Engineer: How does a small helical binder grip a surface where greasy methionine and leucine side chains lie among glutamines and charged residues? It has to cover the nonpolar parts without leaving polar groups stranded. The target is bromodomain-containing protein 8-like from Acipenseroidei, and the binder is a 79-residue minibinder.

Target sequence: MLFLVVFSAESSPERQTCSQQNKKILRQTWNVIASHKYAYMFLKPVNEKFAPEYYRVVKRPMDLLTLKRRVAKGLVDTLEGFQGEVMLMFQNAMMYNESDSEVYRRAVSMQGDIVEHLQVCQGYHKASF

Starting binder: NEESRRELEEVAESRVAALRKGPDPERFRGVSVFLLYLQDDDFRLLREIALDEARADPEVSDESVAFLERIFAEAARAR

Predicted structure:
Amino acid sequence: MLFLVVFSAESSPERQTCSQQNKKILRQTWNVIASHKYAYMFLKPVNEKFAPEYYRVVKRPMDLLTLKRRVAKGLVDTLEGFQGEVMLMFQNAMMYNESDSEVYRRAVSMQGDIVEHLQVCQGYHKASF
Amino acid sequence: NEESRRELEEVAESRVAALRKGPDPERFRGVSVFLLYLQDDDFRLLREIALDEARADPEVSDESVAFLERIFAEAARAR
């Protein structure tokens, strides 16, 4: 019993450190996204009183504060999962809002800026030729 | 894994609900980008769930099913 506790502690420090390192990376990425000029539109969950029928169209809502909490709770613990949640957030806005609305157009613009940023952060080098 | 499946089912339900309004490329613009950020297993699972639901939905036209099939096919090639 005590041996398993010691083994767990010694084997776990690197896993705990990796989890803490992942959370730091995710929080830094979150801060970049939240610093975008249009981030205010996505800060909090959509209030159905001001967006009629929203939750009939959008069954998996996502917003920046919810995403931050999911990272803190360990429910989102990889960059890939985090990026998926971010793109879901933009997808929901484009699905609900009319394509000639300012909210739709700003969601498109912000998504493009964030995609470019995420590609740089992943260290992926596309063949630029 | 079971929680991941539920989340993909919710995404699929939302996209099929939107297809009842017809195959609008602007409304689905964000879906194409989102699909590029899914892991391979999640992409394959979402494709299966969404197409099965769309094909089974009496309010989703054959044209709208073909539209969704094209979205997944294009995403598969771009990945």

Analyst: All structures and binding effects here are computed, not measured. The binder's first helix lies along target Lys59 and Arg60 and reaches Met95, while its second crosses target Met87, Gln91 and Gln111.

Engineer: Binder Tyr37, on the second helix, rests against target Gln83, Met87 and Val115. Is Y37A tolerated without loss of affinity?

Analyst: No, predicted affinity falls sharply. The mutant cannot be placed reliably on the target, which suggests that the starting design depends on the surface this ring covers.

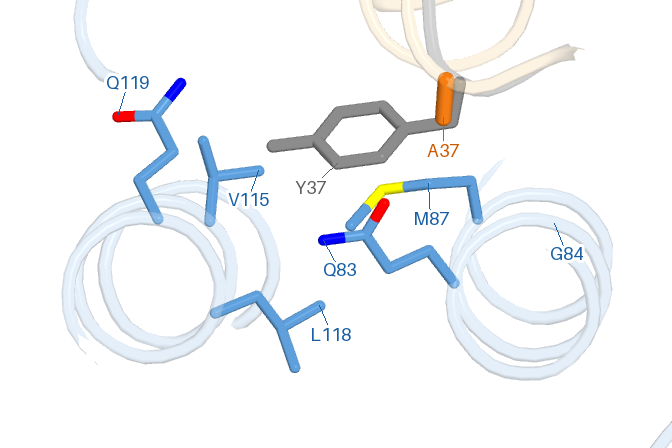
Y37A near target Gln83, Met87 and Val115, with the old side chain gray, the new one orange and target residues blue. Here and below, any dashes link polar atoms that lie close in one sampled model; the text counts only contacts that most of the models share.

Engineer: Binder Ser14 touches target Lys59 and hydrogen-bonds to its backbone. Does S14L, with Y37V at that same tyrosine, improve recognition?

Analyst: No, predicted recognition is much worse, with no dependable binding arrangement. Leucine lacks serine's hydroxyl and valine lacks the ring's reach, so either could be responsible.

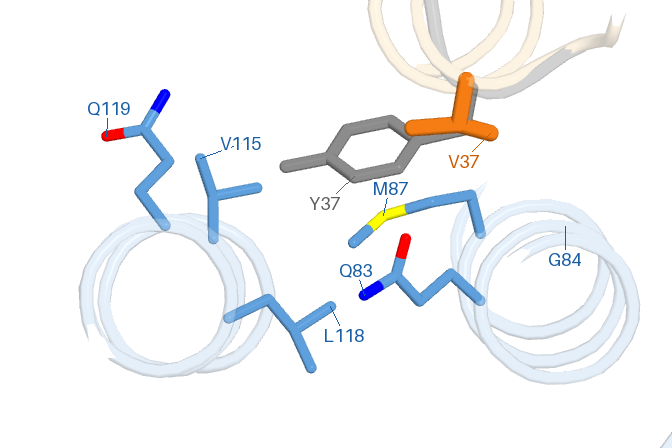
Y37V laid onto the earlier design's pose, near target Gln83, Met87 and Val115.

Engineer: Binder Glu13 touches target Lys59, and binder Val33 touches target Gln111. Is the binder improved by E13L with V33L?

Analyst: It appears not; predicted binding worsens. Leu13 still meets Lys59 and Leu33 adds target Met87, but binder Phe28 and Phe34 lose target Met95 and Gln91, respectively. Removing an acid beside a lysine may also hurt, though the substitutions cannot be separated.

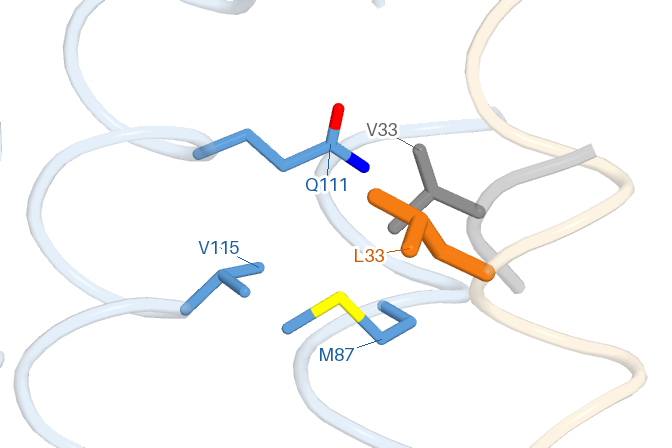
V33L beside target Met87, Gln111 and Val115.

Engineer: Binder Glu7 forms salt bridges with target Arg60 and Arg70, and binder Phe34 lies on target Met87, Leu88 and Gln91. What do E7I and F34R together do to affinity?

Analyst: They lower predicted affinity greatly, leaving the complex uncertain. Both are plausible liabilities: isoleucine cannot pair with arginines, and arginine brings charge to a largely nonpolar patch.

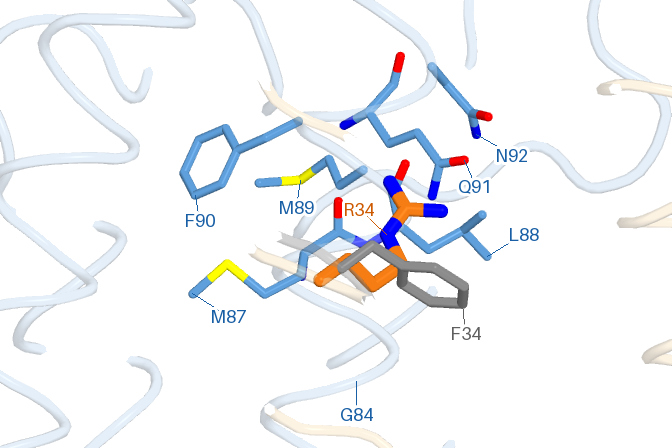
F34R laid onto the earlier design's pose, near target Met87, Leu88 and Gln91.

Engineer: Binder Gly30 only grazes target Gln91, Met94 and Gln111. Is G30A tolerated?

Analyst: No, much of the predicted affinity is lost, and no convincing placement emerges. The helix probably passes so close to the target here that even a methyl group gets in the way.

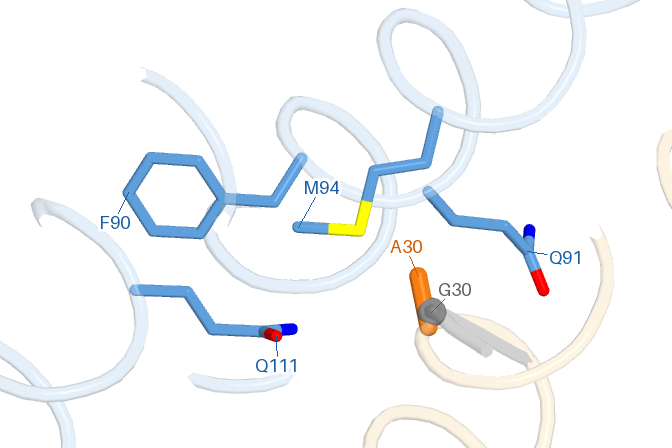
G30A beside target Gln91, Met94 and Gln111.

Engineer: Binder Arg27 lies against target Met95, hydrogen-bonds to its backbone and pairs with target Glu98. Does R27M, with G30Y at that glycine, improve recognition?

Analyst: No, predicted recognition worsens greatly, again without a reliable complex. A tyrosine would probably crowd a spot too tight for alanine, although losing the arginine's polar contacts could contribute.

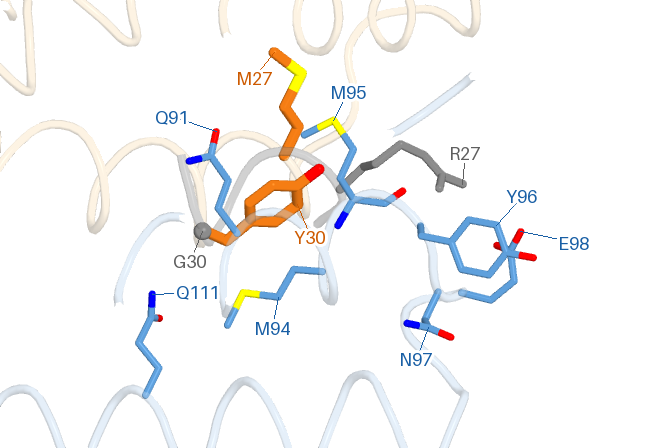
R27M and G30Y laid onto the earlier design's pose, near target Gln91, Met94, Met95 and Glu98.

Engineer: Back to binder Phe34, over target Met87, Leu88 and Gln91. Is the binder improved by F34Y alone?

Analyst: It appears so, by a large predicted margin, and this becomes the working design. Tyr34 keeps the same partners, while binder Val31 gains target Met95 and binder Phe28 loses it. No hydrogen bond appears for the added hydroxyl, so the contacts do not explain the size of the gain.

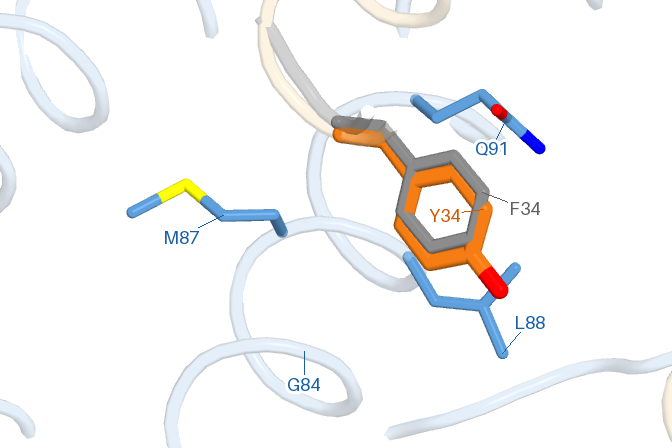
F34Y beside target Gly84, Met87, Leu88 and Gln91.

Engineer: Binder Arg15 hydrogen-bonds to target Gln91, and binder Tyr37 still covers target Gln83, Met87 and Val115. What does R15F with Y37A do to affinity?

Analyst: It raises predicted affinity, and both substitutions join the working design. Phe15 settles on target Met95, a good match of ring and sulfur-bearing side chain. Ala37 touches target Met87, and its backbone hydrogen-bonds to target Tyr124. Y37A was very damaging in the starting design, so Phe15 or Tyr34 may compensate; neither new substitution can take sole credit.

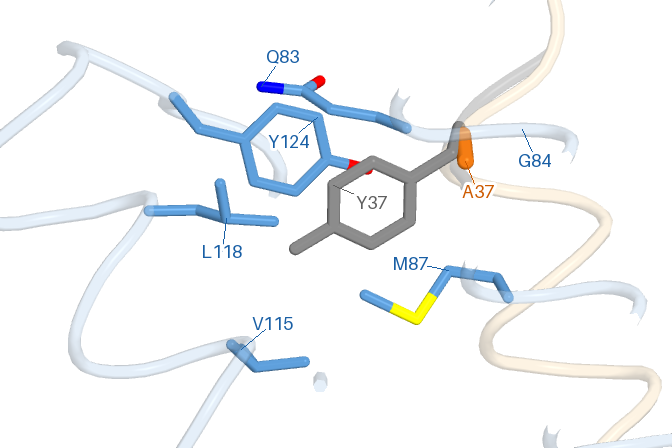
Y37A near target Gln83, Met87, Val115 and Tyr124.

Engineer: Binder Glu7 bridges target Arg60 and Arg70, near the like charge of target Glu85. Is E7D tolerated?

Analyst: Yes, with predicted affinity about unchanged, so the working design keeps glutamate. Asp7 pairs with Arg60 but not Arg70, and is clear of Glu85. A shorter acid seems sufficient.

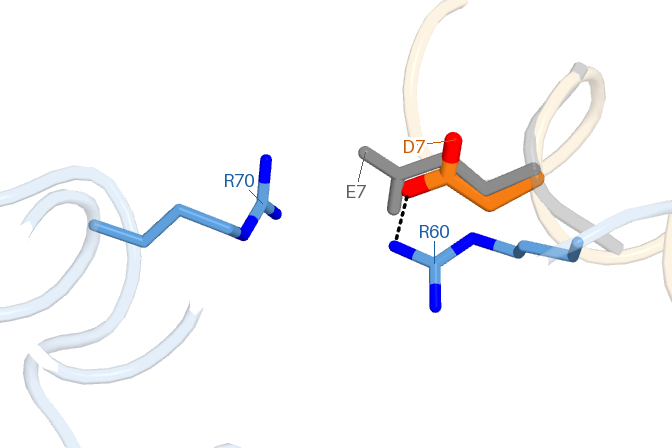
E7D beside target Arg60 and Arg70.

Engineer: Binder Phe28 makes an apparently variable contact with target Met95. Does F28V, combined with E7D at the arginine-facing glutamate, improve recognition?

Analyst: No, predicted recognition is far worse. Asp7 keeps its salt bridges, while Val28 merely brushes target Gln91. Since E7D alone is neutral, F28V is the likely cause, perhaps because the ring helps cover Met95 or braces the binder's helices.

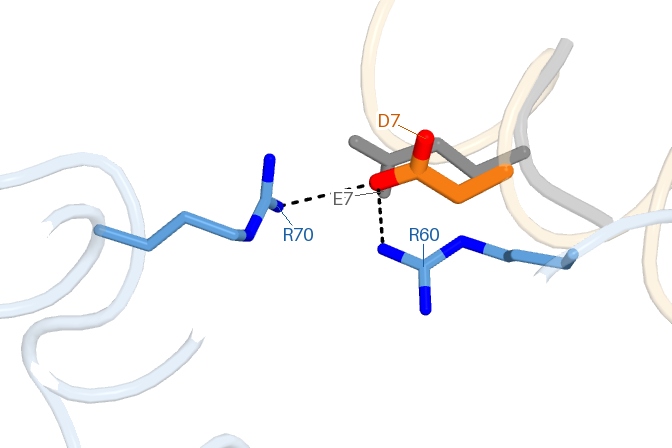
E7D beside target Arg60 and Arg70, in the mutant also carrying F28V.

Engineer: Binder Ala17 skims target Arg56 and Val57, and binder Val33 now touches target Met87, Gln111 and Phe129. Is the binder improved by A17E with V33I?

Analyst: It appears not; predicted binding hardly changes. Glu17 gains a salt bridge to Arg56, but Ile33 loses Phe129, and binder Lys21 sits near Arg56's like charge. Gains and losses may cancel, and neither substitution is kept.

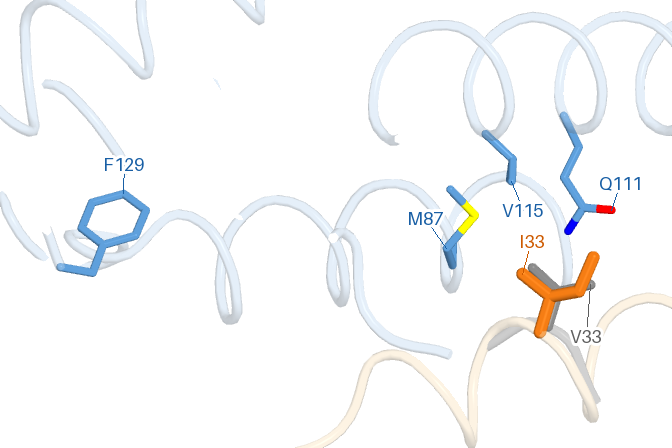
V33I near target Met87, Gln111, Val115 and Phe129.

Engineer: Binder Glu3 has no lasting target contact, while binder Tyr34 covers target Gly84, Met87, Leu88 and Gln91. What does E3N with Y34W do to affinity?

Analyst: It lowers predicted affinity greatly. Asn3 stays out of contact, and Trp34 hydrogen-bonds to the Gly84 backbone but loses Gln91. I suspect the larger ring fits poorly, though E3N is not tested separately.

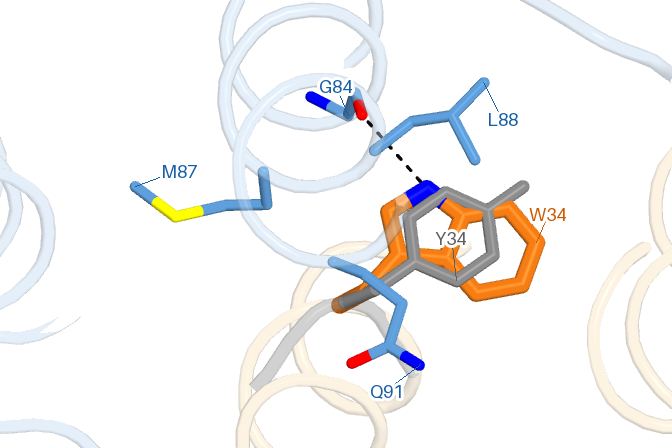
Y34W beside target Gly84, Met87, Leu88 and Gln91.

Engineer: Binder Arg27 still touches target Met95 and bonds to its backbone, and binder Leu36 touches target Phe129. Is R27L with L36M tolerated?

Analyst: Yes, predicted affinity is about the same, and the working design stands. Leu27 stays on Met95 and makes a backbone hydrogen bond to target Gln91, while Met36 has no steady partner. A nonpolar chain can apparently stand in for the arginine here.

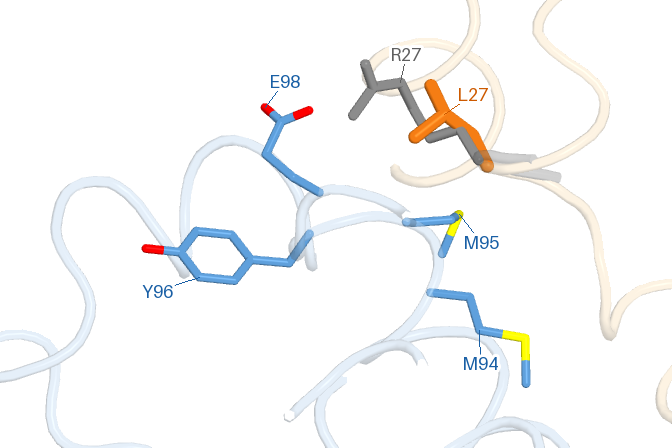
R27L near target Met94, Met95 and Glu98.

Engineer: Does Y34V, which removes the binder's ring over target Gly84, Met87, Leu88 and Gln91, improve recognition?

Analyst: No; predicted recognition is essentially unaffected, and tyrosine stays. Val34 retains Met87 and Gln91. This design evidently needs no ring here, perhaps because Phe15 now shares the load.

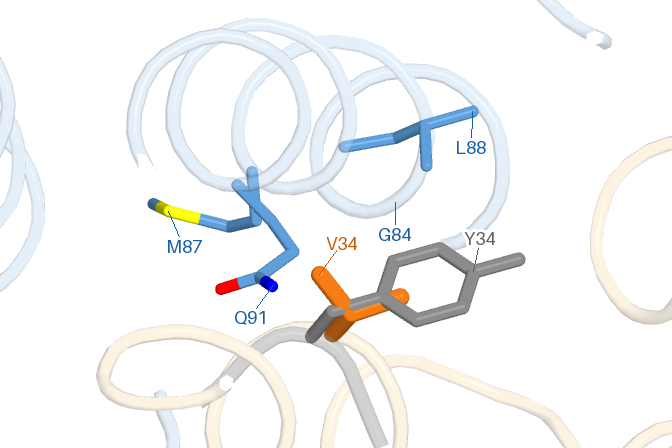
Y34V near target Gly84, Met87, Leu88 and Gln91.

Engineer: Binder Val11 sits against target Arg60. Is the binder improved by V11W?

Analyst: It appears not; predicted binding is much worse. Trp11 reaches target Leu88, Gln91 and Met95, but binder Phe15 loses Met95, Val33 loses target Gln111 and Tyr34 loses target Met87. The bulky ring seems to win its contacts by displacing others.

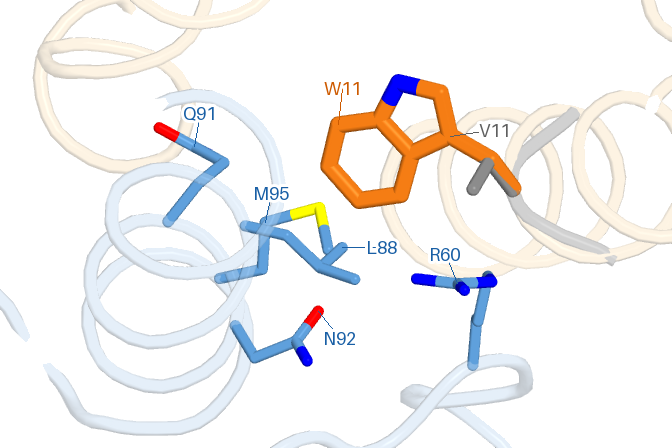
V11W near target Arg60, Leu88, Gln91 and Met95.

Engineer: Binder Gln39, in a loop, scarcely meets target Glu80. What does Q39L do to affinity?

Analyst: Nothing meaningful; predicted affinity holds steady, so it is not adopted. Leu39 leans on Glu80, but a nonpolar side chain probably gains little beside an acid.

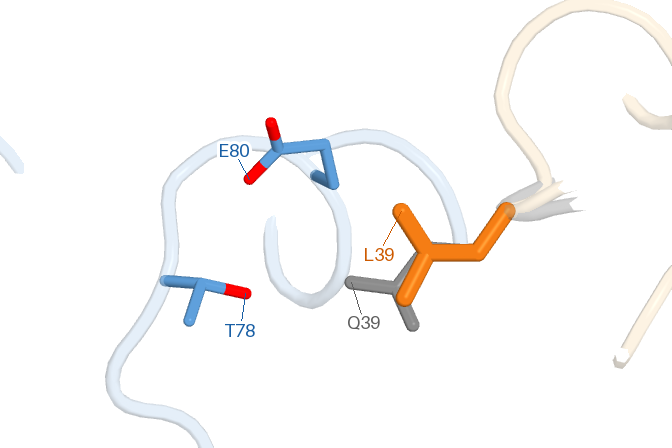
Q39L near target Thr78 and Glu80.

Engineer: Binder Glu26 touches target Ser99 and hydrogen-bonds to target Tyr104 through both side chain and backbone. Binder Arg79 lies near the like-charged target Lys126. Is E26I with R79Y tolerated?

Analyst: No, predicted affinity drops. Ile26 touches Ser99 and Tyr104 and keeps the backbone bond, while Tyr79 finds no steady partner. The missing side-chain hydrogen bond is the likelier cause, though it is not isolated.

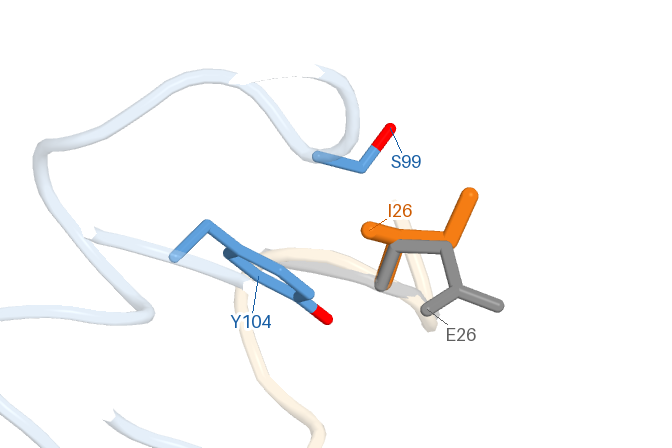
E26I beside target Ser99 and Tyr104.

Engineer: Binder Glu10 lies along target Lys59 and Arg60, forming a salt bridge with the latter. Binder Val33 touches target Met87, Gln111 and Phe129. Does E10L with V33M improve recognition?

Analyst: Yes, predicted recognition improves, and both enter the working design. Leu10 stays against Lys59 and Arg60, presumably along their nonpolar stems, and Met33 trades Phe129 for target Val115. An unbranched chain may suit this spot better than leucine or isoleucine, but each was tried with a different partner substitution, so credit remains shared.

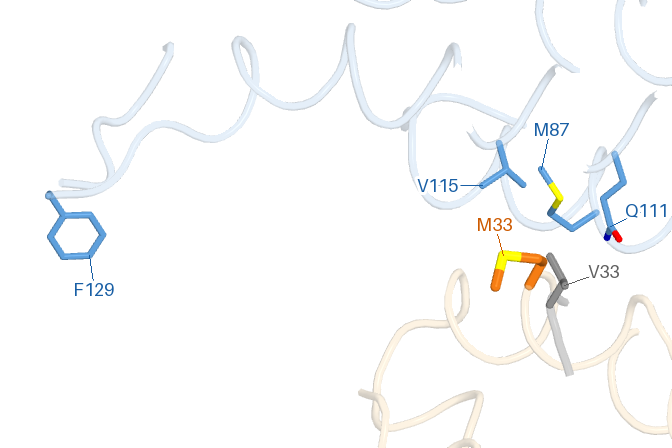
V33M near target Met87, Gln111, Val115 and Phe129.

Engineer: Binder Tyr34 now rests on target Gly84, Met87 and Leu88. Is the binder improved by Y34F?

Analyst: It appears not; predicted binding is about the same, and tyrosine is retained. Phe34 has the same partners. The hydroxyl's earlier advantage therefore seems to depend on the surrounding sequence.

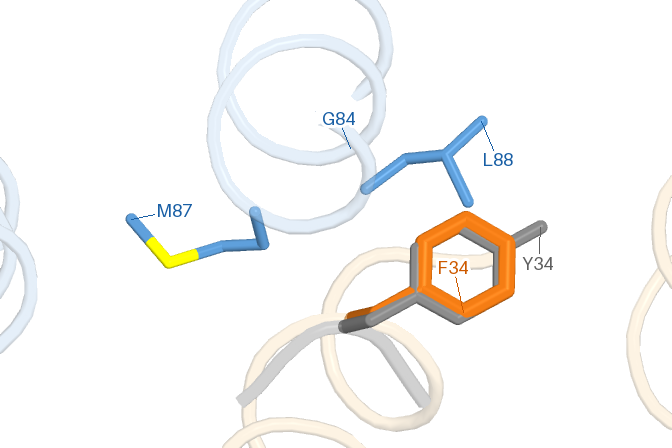
Y34F beside target Gly84, Met87 and Leu88.

Engineer: Which design comes out best overall?

Analyst: The one carrying E10L, R15F, V33M, F34Y and Y37A. It is predicted to bind far better than the start, with a confidently modelled interface.

Final binder: NEESRRELELVAESFVAALRKGPDPERFRGVSMYLLALQDDDFRLLREIALDEARADPEVSDESVAFLERIFAEAARAR

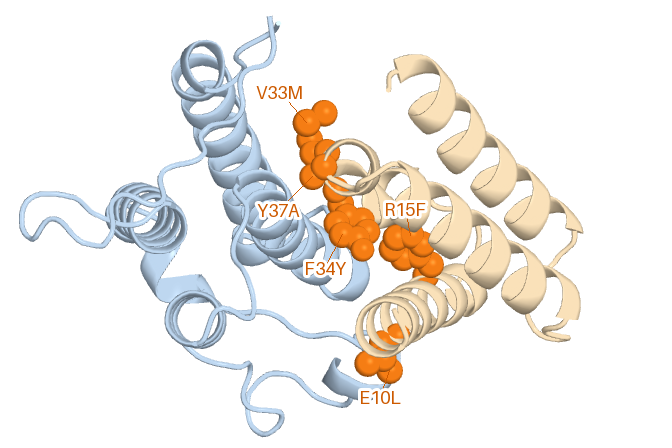
The whole final complex, with the target pale blue, the binder pale orange and side chains that differ from the start as orange spheres.

Engineer: So what does this target want from a binder?

Analyst: The predictions favor nonpolar cover of modest bulk over target Met87, Leu88, Met95 and Val115. The best design supplies it with Phe15, Met33 and Tyr34, although phenylalanine or valine can serve at 34 in later designs. Binder position 30 favors glycine, letting the backbone approach target Gln91 and Gln111, and Phe28 seems worth preserving. Alanine at 37 is favored only alongside Phe15 and Tyr34.

Around that center, the predictions favor an acid at binder position 7 facing target Arg60 and, more tentatively, Ser14 at the target Lys59 backbone and Glu26 at target Tyr104. Leucine suits position 10, at least together with Met33. They disfavor a side chain at 30, tryptophan at 11, and probably tryptophan or arginine at 34. An added contact offers little predicted benefit if it disturbs those already in place.